# Substitutions along a minibinder's interface with SycN

The target is the type III secretion chaperone SycN from a Gammaproteobacteria bacterium.

Target sequence: MIEPGPDWWRAALADFGAGLGFADARAWTGDVLNLAVEEGKYLIDVERTGETVVLAVLRRAPVAEVEAKARLLLRATGFEHDHPFFLQAGLKGADVLVLAARVERAQSRGLFDALGLILGIYADMGL

Starting minibinder: DVREEFDEKLRSFKERVAAKIGELDEEELIDLQLEFLRDVFSDDSESQEDFAWAIRRTMVVFHALWRLYYLEQALRRRRRRR

Modelled complex:
């Protein structure tokens, strides 16, 4: 049986999904959300643990570019005092880049702001 | 246990990098971090749950190392100003 999340979380999911254009976001429940956006260009994984949420955005890159792009992601996390979210770069297998943000319930910038930040970082490096 | 093995690797990495953090420049810190990511995330057989957990664990440690790095840079600047 899937437990519904707290009210604040269910509202946050609904608002996030509605902002992304998912008509069924009101029905989203649970501590984990997985989305594919821009025809699978980005995979978005959201996981709540208590009042902390991690939003990770996975982006496939050509194998030959992965090391260079991963270095750019790591450098972006080194400027995190200028970002409202803690950021973490990751890898998955040979050709998937990961950039994740930690979002606290109380942060005024929320899930939507974190996603915008991450997508902007990818876009700045041509992804 | 996959998670226990990951945590041991992450702890060892944190200790090794922290011990020499004052002698690193930014590029060297990034090189070490990338080497770690390649070491622990190159295999795509991980469950989604284990992968997400490992990212959360990595986030805590890498954030701590960056904060320590910036502190050391501030101390280096103060010494150079004499």
């Amino acid at each position: 049986m899937i437990e519904p999340g707290p009210d604040w979380w269910r509202a946050a999911l609904a608002d996030f999904g509605a902002g992304l254009g998912f008509a069924d976001a009101r029905a989203w429940t649970g501590d984990v959300l997985n989305l594919a956006v821009e025809e699978g260009k980005y995979l978005i994984d959201v996981e709540r643990t208590g009042e902390t949420v991690v939003l990770a955005v996975l982006r496939r890159a050509p194998v030959a570019e992965v090391e260079a792009k991963a270095r750019l992601l790591l450098r972006a996390t080194g400027f995190e005092h200028d970002h409202p979210f803690f950021l973490q770069a990751g890898l998955k297998g040979a050709d998937v880049l990961v950039l994740a943000a930690r979002v606290e319930r109380a942060q005024s910038r929320g899930l939507f702001d974190a996603l915008g930040l991450i997508l902007g970082i990818y876009a700045d490096m041509g992804l | 246990d996959v998670r226990e093995e990951f945590d041991e690797k992450l702890r060892s990495f944190k200790e090794r990098v922290a011990a020499k953090i004052g002698e690193l420049d930014e590029e060297e810190l990034i090189d070490l971090q990338l080497e770690f990511l390649r070491d622990v995330f190159s295999d795509d057989s991980e469950s989604q749950e284990d992968f997400a957990w490992a990212i959360r664990r990595t986030m805590v440690v890498f954030h701590a190392l960056w904060r320590l790095y910036y502190l050391e840079q501030a101390l280096r600047r103060r010494r150079r100003r004499r």

Every structure and verdict here comes from computation, and none from a measurement.

## The end of helix 2 and the loop beyond

Q: On the binder, Arg38 rests against the target's Leu91, while Glu46 and Glu49 have no lasting contact with SycN. Is R38K/E46I/E49R bad news for binding?

A: No, predicted binding rises, and this design becomes the current lead. Lys38 forms a salt bridge with the target's Glu67, Arg49 grazes its Val32 and Glu47, and Ile46 finds no stable partner. The new charge pair may help, though the three substitutions share the credit.

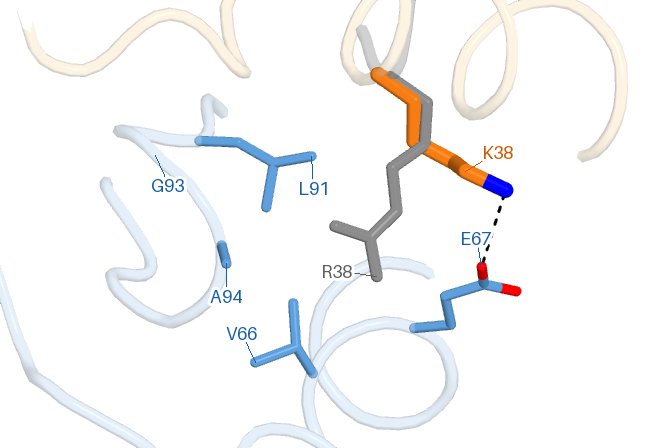
R38K near SycN's Glu67 and Leu91, with the old side chain gray, the new one orange and target residues blue. Throughout, dashed lines are the polar contacts of just the one model drawn; a bond that most other predictions lack is treated as absent in the text.

## Helix 3 and its neighbors

Q: Gln48 hydrogen-bonds to SycN's Asn34, Ala52 touches its Glu47, Met59 covers Gln88 and Ala100 to Arg102, and His63 meets Phe86. Any benefit from Q48S/A52L/M59A/H63N?

A: No predicted benefit and no harm, so the lead stands. Ser48 loses the hydrogen bond and Ala59 reaches only Phe86 and Gln88, while Leu52 adds Asp45 and Asn63 keeps Phe86. Gains may offset losses, or these contacts may matter little.

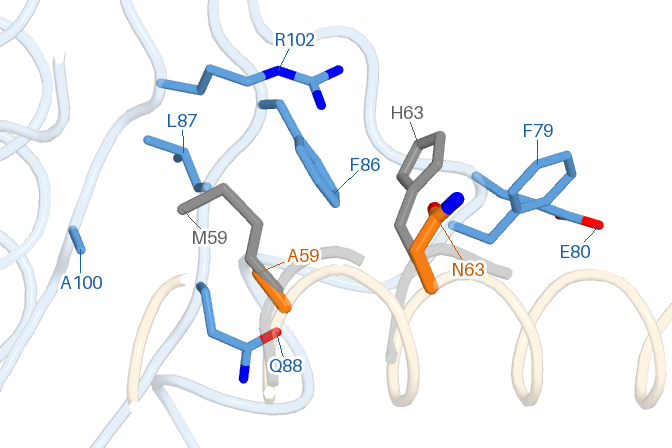
M59A/H63N beside the target's Phe86, Gln88 and Arg102.

Q: Gln33 touches the target's Leu74, Thr58 its Gln88, Trp66 its Gly78, and Tyr70 its Phe79 and Glu80. Is Q33M/T58I/W66G/Y70E a gain or a loss?

A: Seemingly neither; the prediction is a wash. Met33 and Ile58 keep the same partners, Glu70 retains Phe79, and Gly66 hardly reaches SycN. The two large rings near the end of helix 3 appear dispensable.

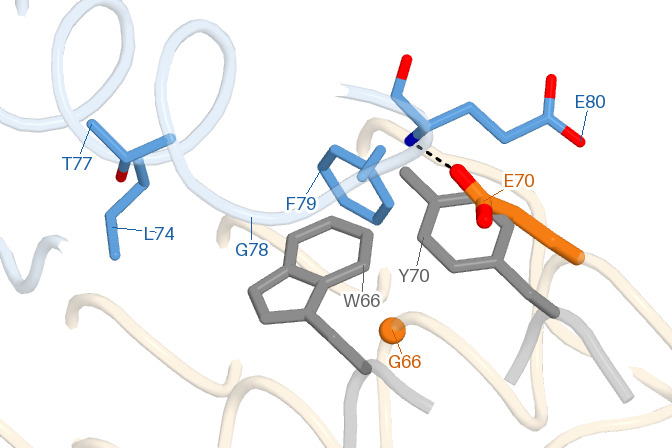
W66G/Y70E by the target's Gly78, Phe79 and Glu80.

Q: Asp44 meets SycN's Gly93, Met59 lies across the strands bearing its Gln88 and Arg102, and Tyr70 leans on Phe79 and Glu80. Would D44P/M59A/Y70K beat the current lead?

A: Probably not; they are predicted to be even. Pro44 still meets Gly93, Lys70 keeps Glu80, and Ala59 touches only Gln88. Methionine's broad reach again looks optional.

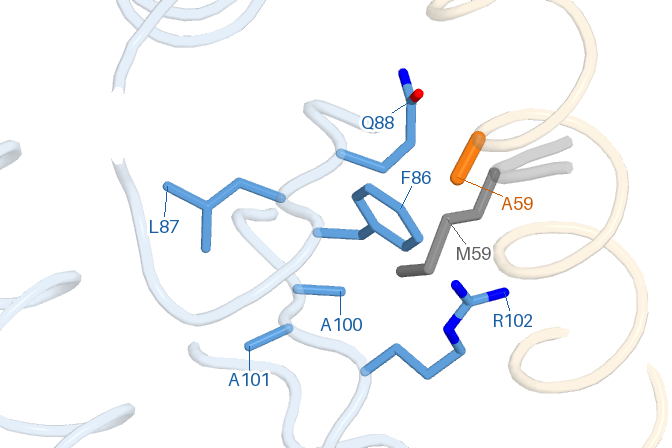
M59A facing the target's Gln88, Ala100 and Arg102.

## Around the target's Leu74 and Leu91

Q: Ile30 sits against SycN's Arg71, Leu74 and Arg75, and Leu34 against Arg71. Ile55 brushes its strands, and Phe62 contacts Leu74 and Gln88. Does I30V/L34R/I55L/F62M spell trouble?

A: Yes, predicted binding suffers badly. No reliable bound arrangement emerges, so there are no contacts to inspect. Plausibly, Arg34 repels the target's Arg71 while Val30 and Met62 loosen the nonpolar cover over Leu74.

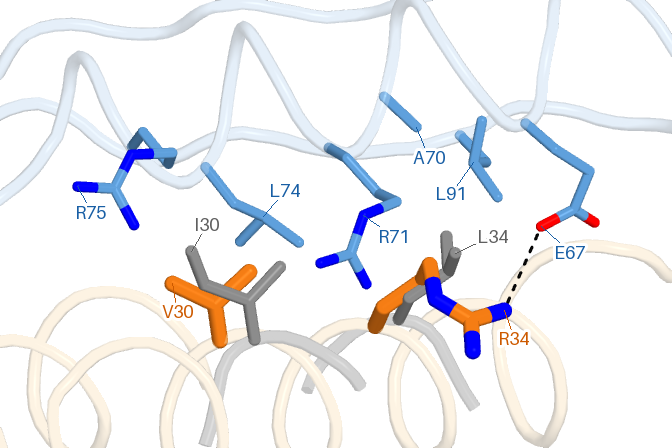
I30V/L34R with the target's Arg71, Leu74 and Arg75.

Q: Leu37 nestles against the target's Leu74, Gly90 and Leu91, and Lys38 pairs with Glu67. Phe41 touches Leu91, and Phe51 touches Val98. Anything to gain from L37Q/K38I/F41Y/F51Y?

A: Nothing; it is a large predicted liability. Gln37 and Tyr51 hydrogen-bond to the target's backbone, but Gln37 leaves Leu74, Tyr41 leaves Leu91, and Ile38 cannot form a salt bridge. A polar amide probably suits Leu37's greasy site poorly.

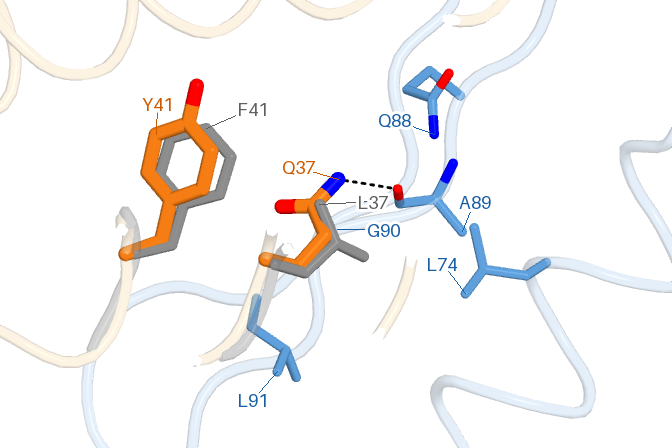
L37Q/F41Y near the target's Leu74, Ala89 and Leu91.

Q: Ile30 and Gln33 both contact SycN's Leu74, Leu34 contacts Arg71, and Phe51 contacts Val98. Where does I30Y/Q33D/L34I/F51I land, gain or loss?

A: A heavy loss, by prediction. Tyr30 gives up Arg71, Asp33 scarcely reaches Leu74, and the binder's Leu37 slips off Leu74 too. Ile34 and Ile51 add contacts, yet the bulky ring and new charge may unsettle the fit against the target's helix.

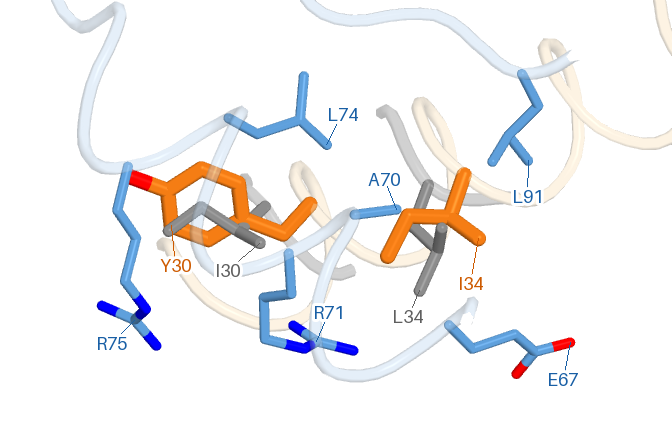
I30Y/L34I along the target's Arg71, Leu74 and Arg75.

## The target's charged patches and Phe79 loop

Q: Leu34 touches the target's Arg71, Lys38 bridges to Glu67, Arg49 skims Val32 and Glu47, and Tyr70 meets Phe79 and Glu80. If built, would L34F/K38P/R49M/Y70K outdo the current lead?

A: Probably not; it is expected to fall short. Phe34 adds Glu67 and Ala70, but the salt bridge goes, Met49 drifts free and Lys70 only brushes Phe79. Proline lacks a backbone NH and may distort helix 2.

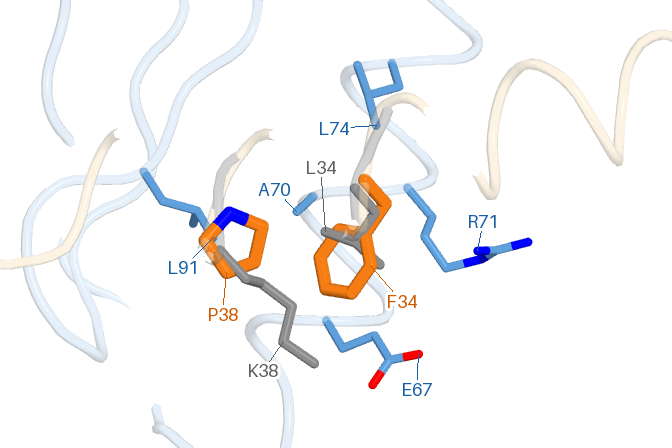
L34F/K38P near the target's Glu67, Arg71 and Leu91.

Q: Lys38 pairs with SycN's Glu67, Arg49 grazes Glu47, Thr58 rests on Gln88, and Tyr70 on Phe79 and Glu80. Is K38D/R49M/T58H/Y70A bad news?

A: Yes, predicted binding drops sharply. Asp38 loses Glu67 and Met49 has no regular partner, although His58 hydrogen-bonds to Ala89's backbone and Ala70 keeps Phe79. Losing two positive charges near target glutamates and adding a negative one is a plausible cause, as is crowding from His58.

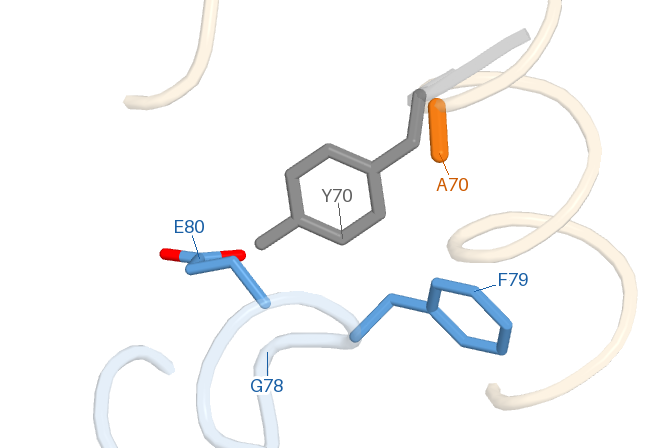
Y70A beside the target's Gly78, Phe79 and Glu80.

Q: Glu27 forms a salt bridge with the target's Arg75, Leu34 touches Arg71, Ala52 touches Glu47, and Met59 spans Gln88 and Arg102. Any benefit from E27Q/L34M/A52R/M59I?

A: None; it is a predicted liability. Met34 spreads wider and Arg52 bridges to Asp45 and Glu47, but Gln27 loses Arg75 and Ile59 keeps only Gln88. Since alanine is tolerated at 59, lost reach there is an unlikely culprit; the missing charge at 27 may matter more.

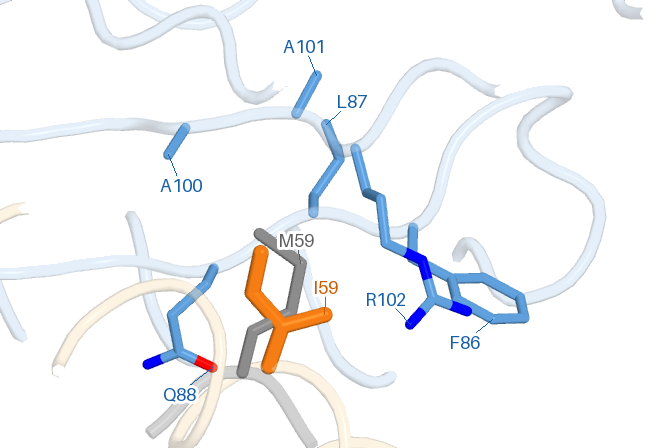
M59I facing the target's Gln88, Ala100 and Arg102.

## The strand from Gln88 to Lys92 and its surroundings

Q: Glu27 pairs with SycN's Arg75, Leu37 contacts Leu74, Gly90 and Leu91, and Thr58 meets Gln88. Phe41 covers Leu91 and shares a backbone hydrogen bond with Gly93. Is E27Y/L37F/F41Q/T58N a gain or a loss?

A: Seemingly a major loss in modelled binding. Asn58 keeps Gln88, but Tyr27 disengages, Phe37 trades Leu91 for Ala89, and Gln41 loses the backbone bond. Uncovering Leu91 while breaking a salt bridge probably costs dearly.

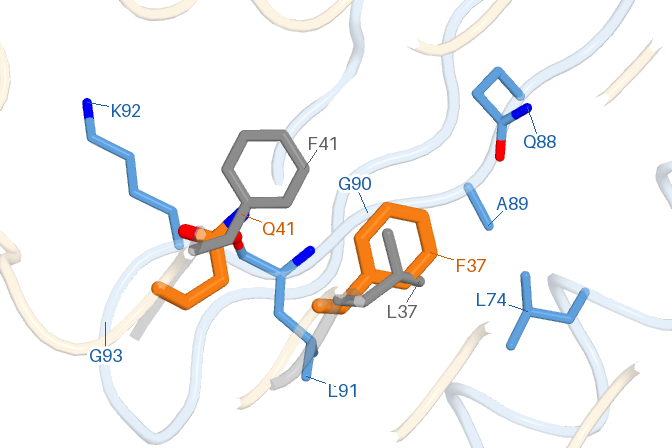
L37F/F41Q by the target's Leu74, Leu91 and Gly93.

Q: Leu37 lies between the target's Leu74 and Leu91, Phe51 touches Val98, and Ala52 touches Glu47. Would L37A/F51S/A52G bind better than the current lead?

A: Probably not; it is predicted to fall far short, with no dependable docked structure. All three side chains shrink. Ala37 likely leaves a hollow, and glycine may weaken helix 3.

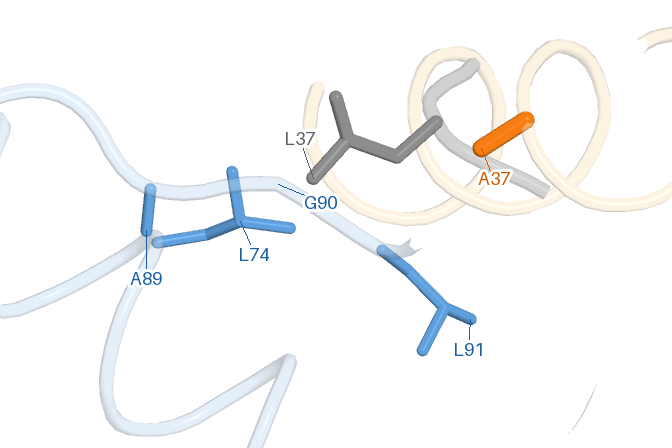
L37A with the target's Leu74, Gly90 and Leu91.

Q: Glu27 and Lys38 make salt bridges to SycN's Arg75 and Glu67, and Phe41 holds Leu91 and Gly93. Does E27D/K38Q/F41Y hurt?

A: No, the predicted news is neutral. Asp27 preserves its bridge, and Tyr41 keeps both the packing and the backbone bond. Gln38 only grazes Glu67, so that charge pair appears nonessential.

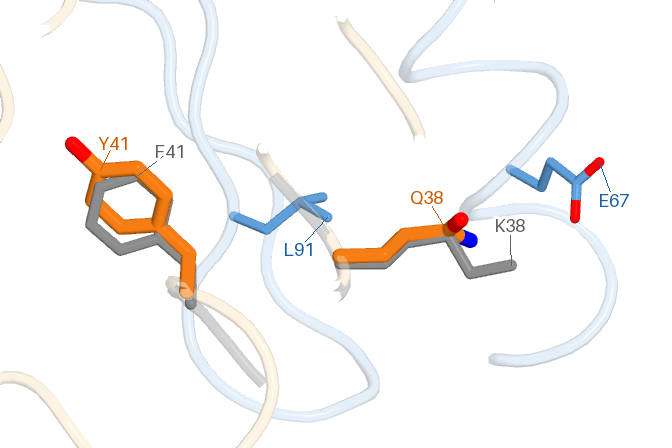
K38Q/F41Y near the target's Glu67 and Leu91.

## Where the two binder helices meet the target

Q: Ile30 contacts the target's Arg71, Leu74 and Arg75, Trp66 its Gly78, and Tyr70 its Phe79 and Glu80. Any payoff from I30W/W66Y/Y70I?

A: None; the predicted penalty is large. Trp30 loses Arg71, Tyr66 hydrogen-bonds to Glu80, and Ile70 lets go. Positions 66 and 70 have tolerated drastic changes, so suspicion falls on tryptophan being too bulky at 30.

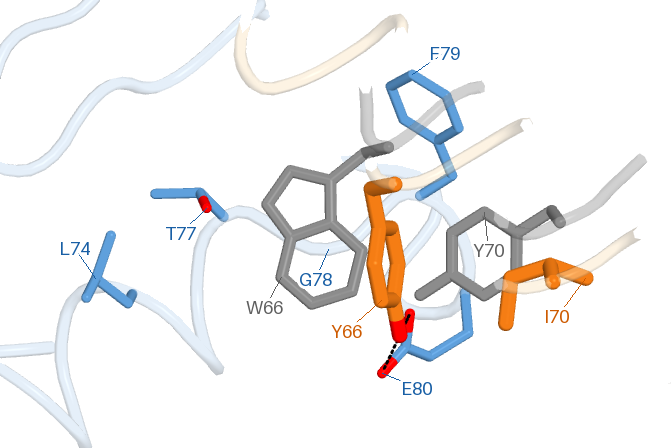
W66Y/Y70I by the target's Gly78, Phe79 and Glu80.

Q: Asp44 touches SycN's Gly93, Phe51 its Val98, and Met59 its Gln88 and Ala100 to Arg102. Would you call D44S/F51E/M59H a gain or a loss?

A: Neither, going by the prediction. Ser44 disengages, and His59 meets Phe86 and Gln88. Glu51 forms a salt bridge with Lys92 but sits near the like-charged Asp45, effects that may cancel.

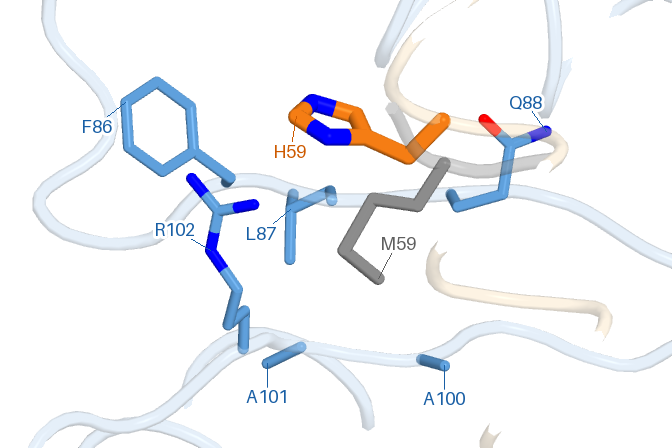
M59H beside the target's Phe86, Gln88 and Arg102.

Q: Asp31 bridges to the target's Arg71, Arg56 rests on Val54, and Phe62 on Leu74 and Gln88. Could D31Q/R56K/F62W overtake the current lead?

A: Probably not; it is expected to trail. Lys56 keeps Val54, Trp62 adds a hydrogen bond to Thr77, and Gln31 only hydrogen-bonds to Arg71. The lost charge pair or the larger ring could be responsible.

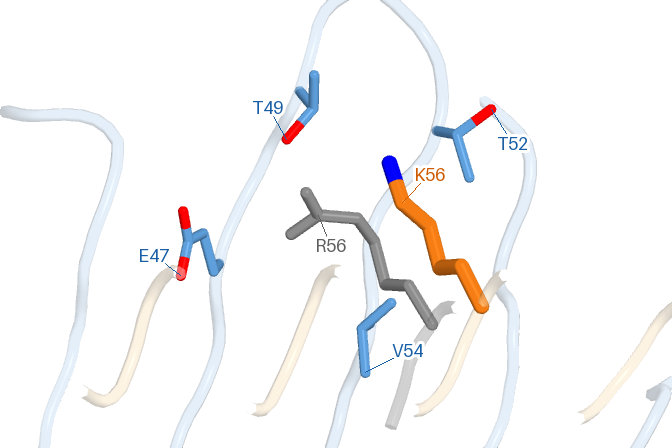
R56K near the target's Glu47, Thr49 and Val54.

Q: Leu34 touches SycN's Arg71, Leu37 its Leu74, Gly90 and Leu91, Gln48 its Asn34 and Asp45, and Thr58 its Gln88. Is L34N/L37I/Q48M/T58R bad for binding?

A: Yes, predicted binding collapses, leaving no trustworthy complex. Asparagine and branched isoleucine may fill the two leucine sites poorly, and Arg58 may crowd the interface, but their effects cannot be separated.

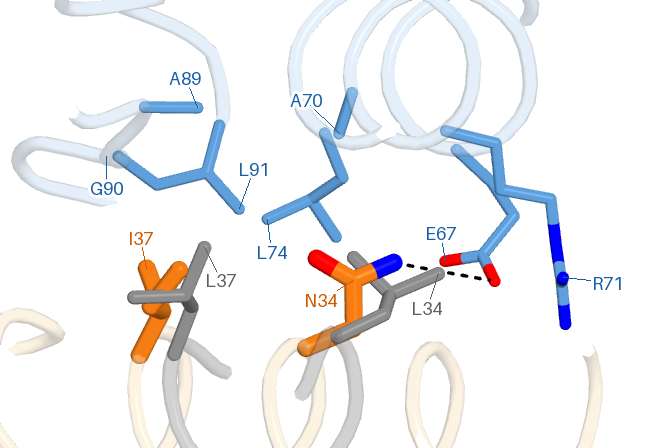
L34N/L37I with the target's Arg71, Leu74 and Leu91.

Q: Phe51 touches the target's Val98, Ala52 its Glu47, Trp66 its Gly78, and Tyr70 its Phe79 and Glu80. Any benefit from F51L/A52L/W66G/Y70K?

A: Yes, a predicted benefit, making this the current lead. Leu52 reaches Asp45 and Glu47, Lys70 keeps Phe79, and Leu51 and Gly66 make only glancing contact. The binder's Ile46 gains Lys92 and its Tyr69 gains Phe79. The contacts don't clearly explain the improvement, and A52L, W66G and Y70K each appeared in neutral designs.

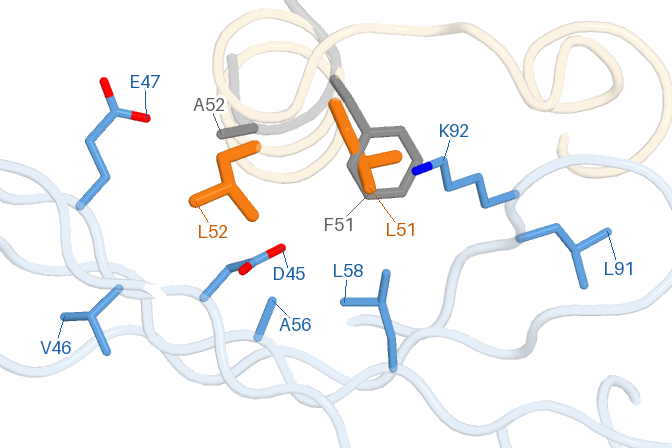
F51L/A52L near the target's Asp45, Glu47 and Lys92.

## What SycN wants from a binder

The best design carries R38K/E46I/E49R and F51L/A52L/W66G/Y70K. It has a confidently modelled interface and is predicted to bind far better than the start.

Final minibinder: DVREEFDEKLRSFKERVAAKIGELDEEELIDLQLEFLKDVFSDDSISQRDLLWAIRRTMVVFHALGRLYKLEQALRRRRRRR

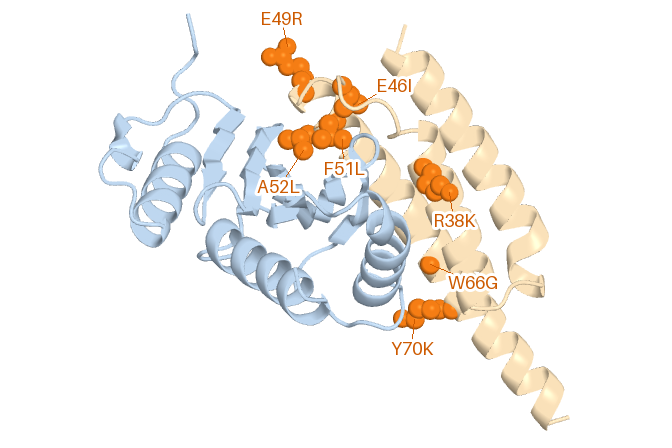
The final complex, with SycN pale blue, the binder pale orange and substituted side chains as orange spheres.

The predictions favor a snug nonpolar stripe on helix 2, with Ile30, Leu34 and Leu37 facing the target's Arg71, Leu74 and Leu91. Every design altering one of these fares worse, though always alongside other substitutions. They also favor an aromatic at binder position 41 over Leu91, and keeping Phe62 against Leu74 and Gln88.

Around that core, the predictions favor acids at 27 and 31 opposite SycN's Arg75 and Arg71, lysine or glutamine at 38, and threonine or isoleucine at 58. Binder positions 44, 59, 66 and 70 are forgiving, and leucine suits 51 and 52 in the final combination. They argue against large rings at 30, polar residues at 34 or 37, a resized side chain at 37, and proline or aspartate at 38.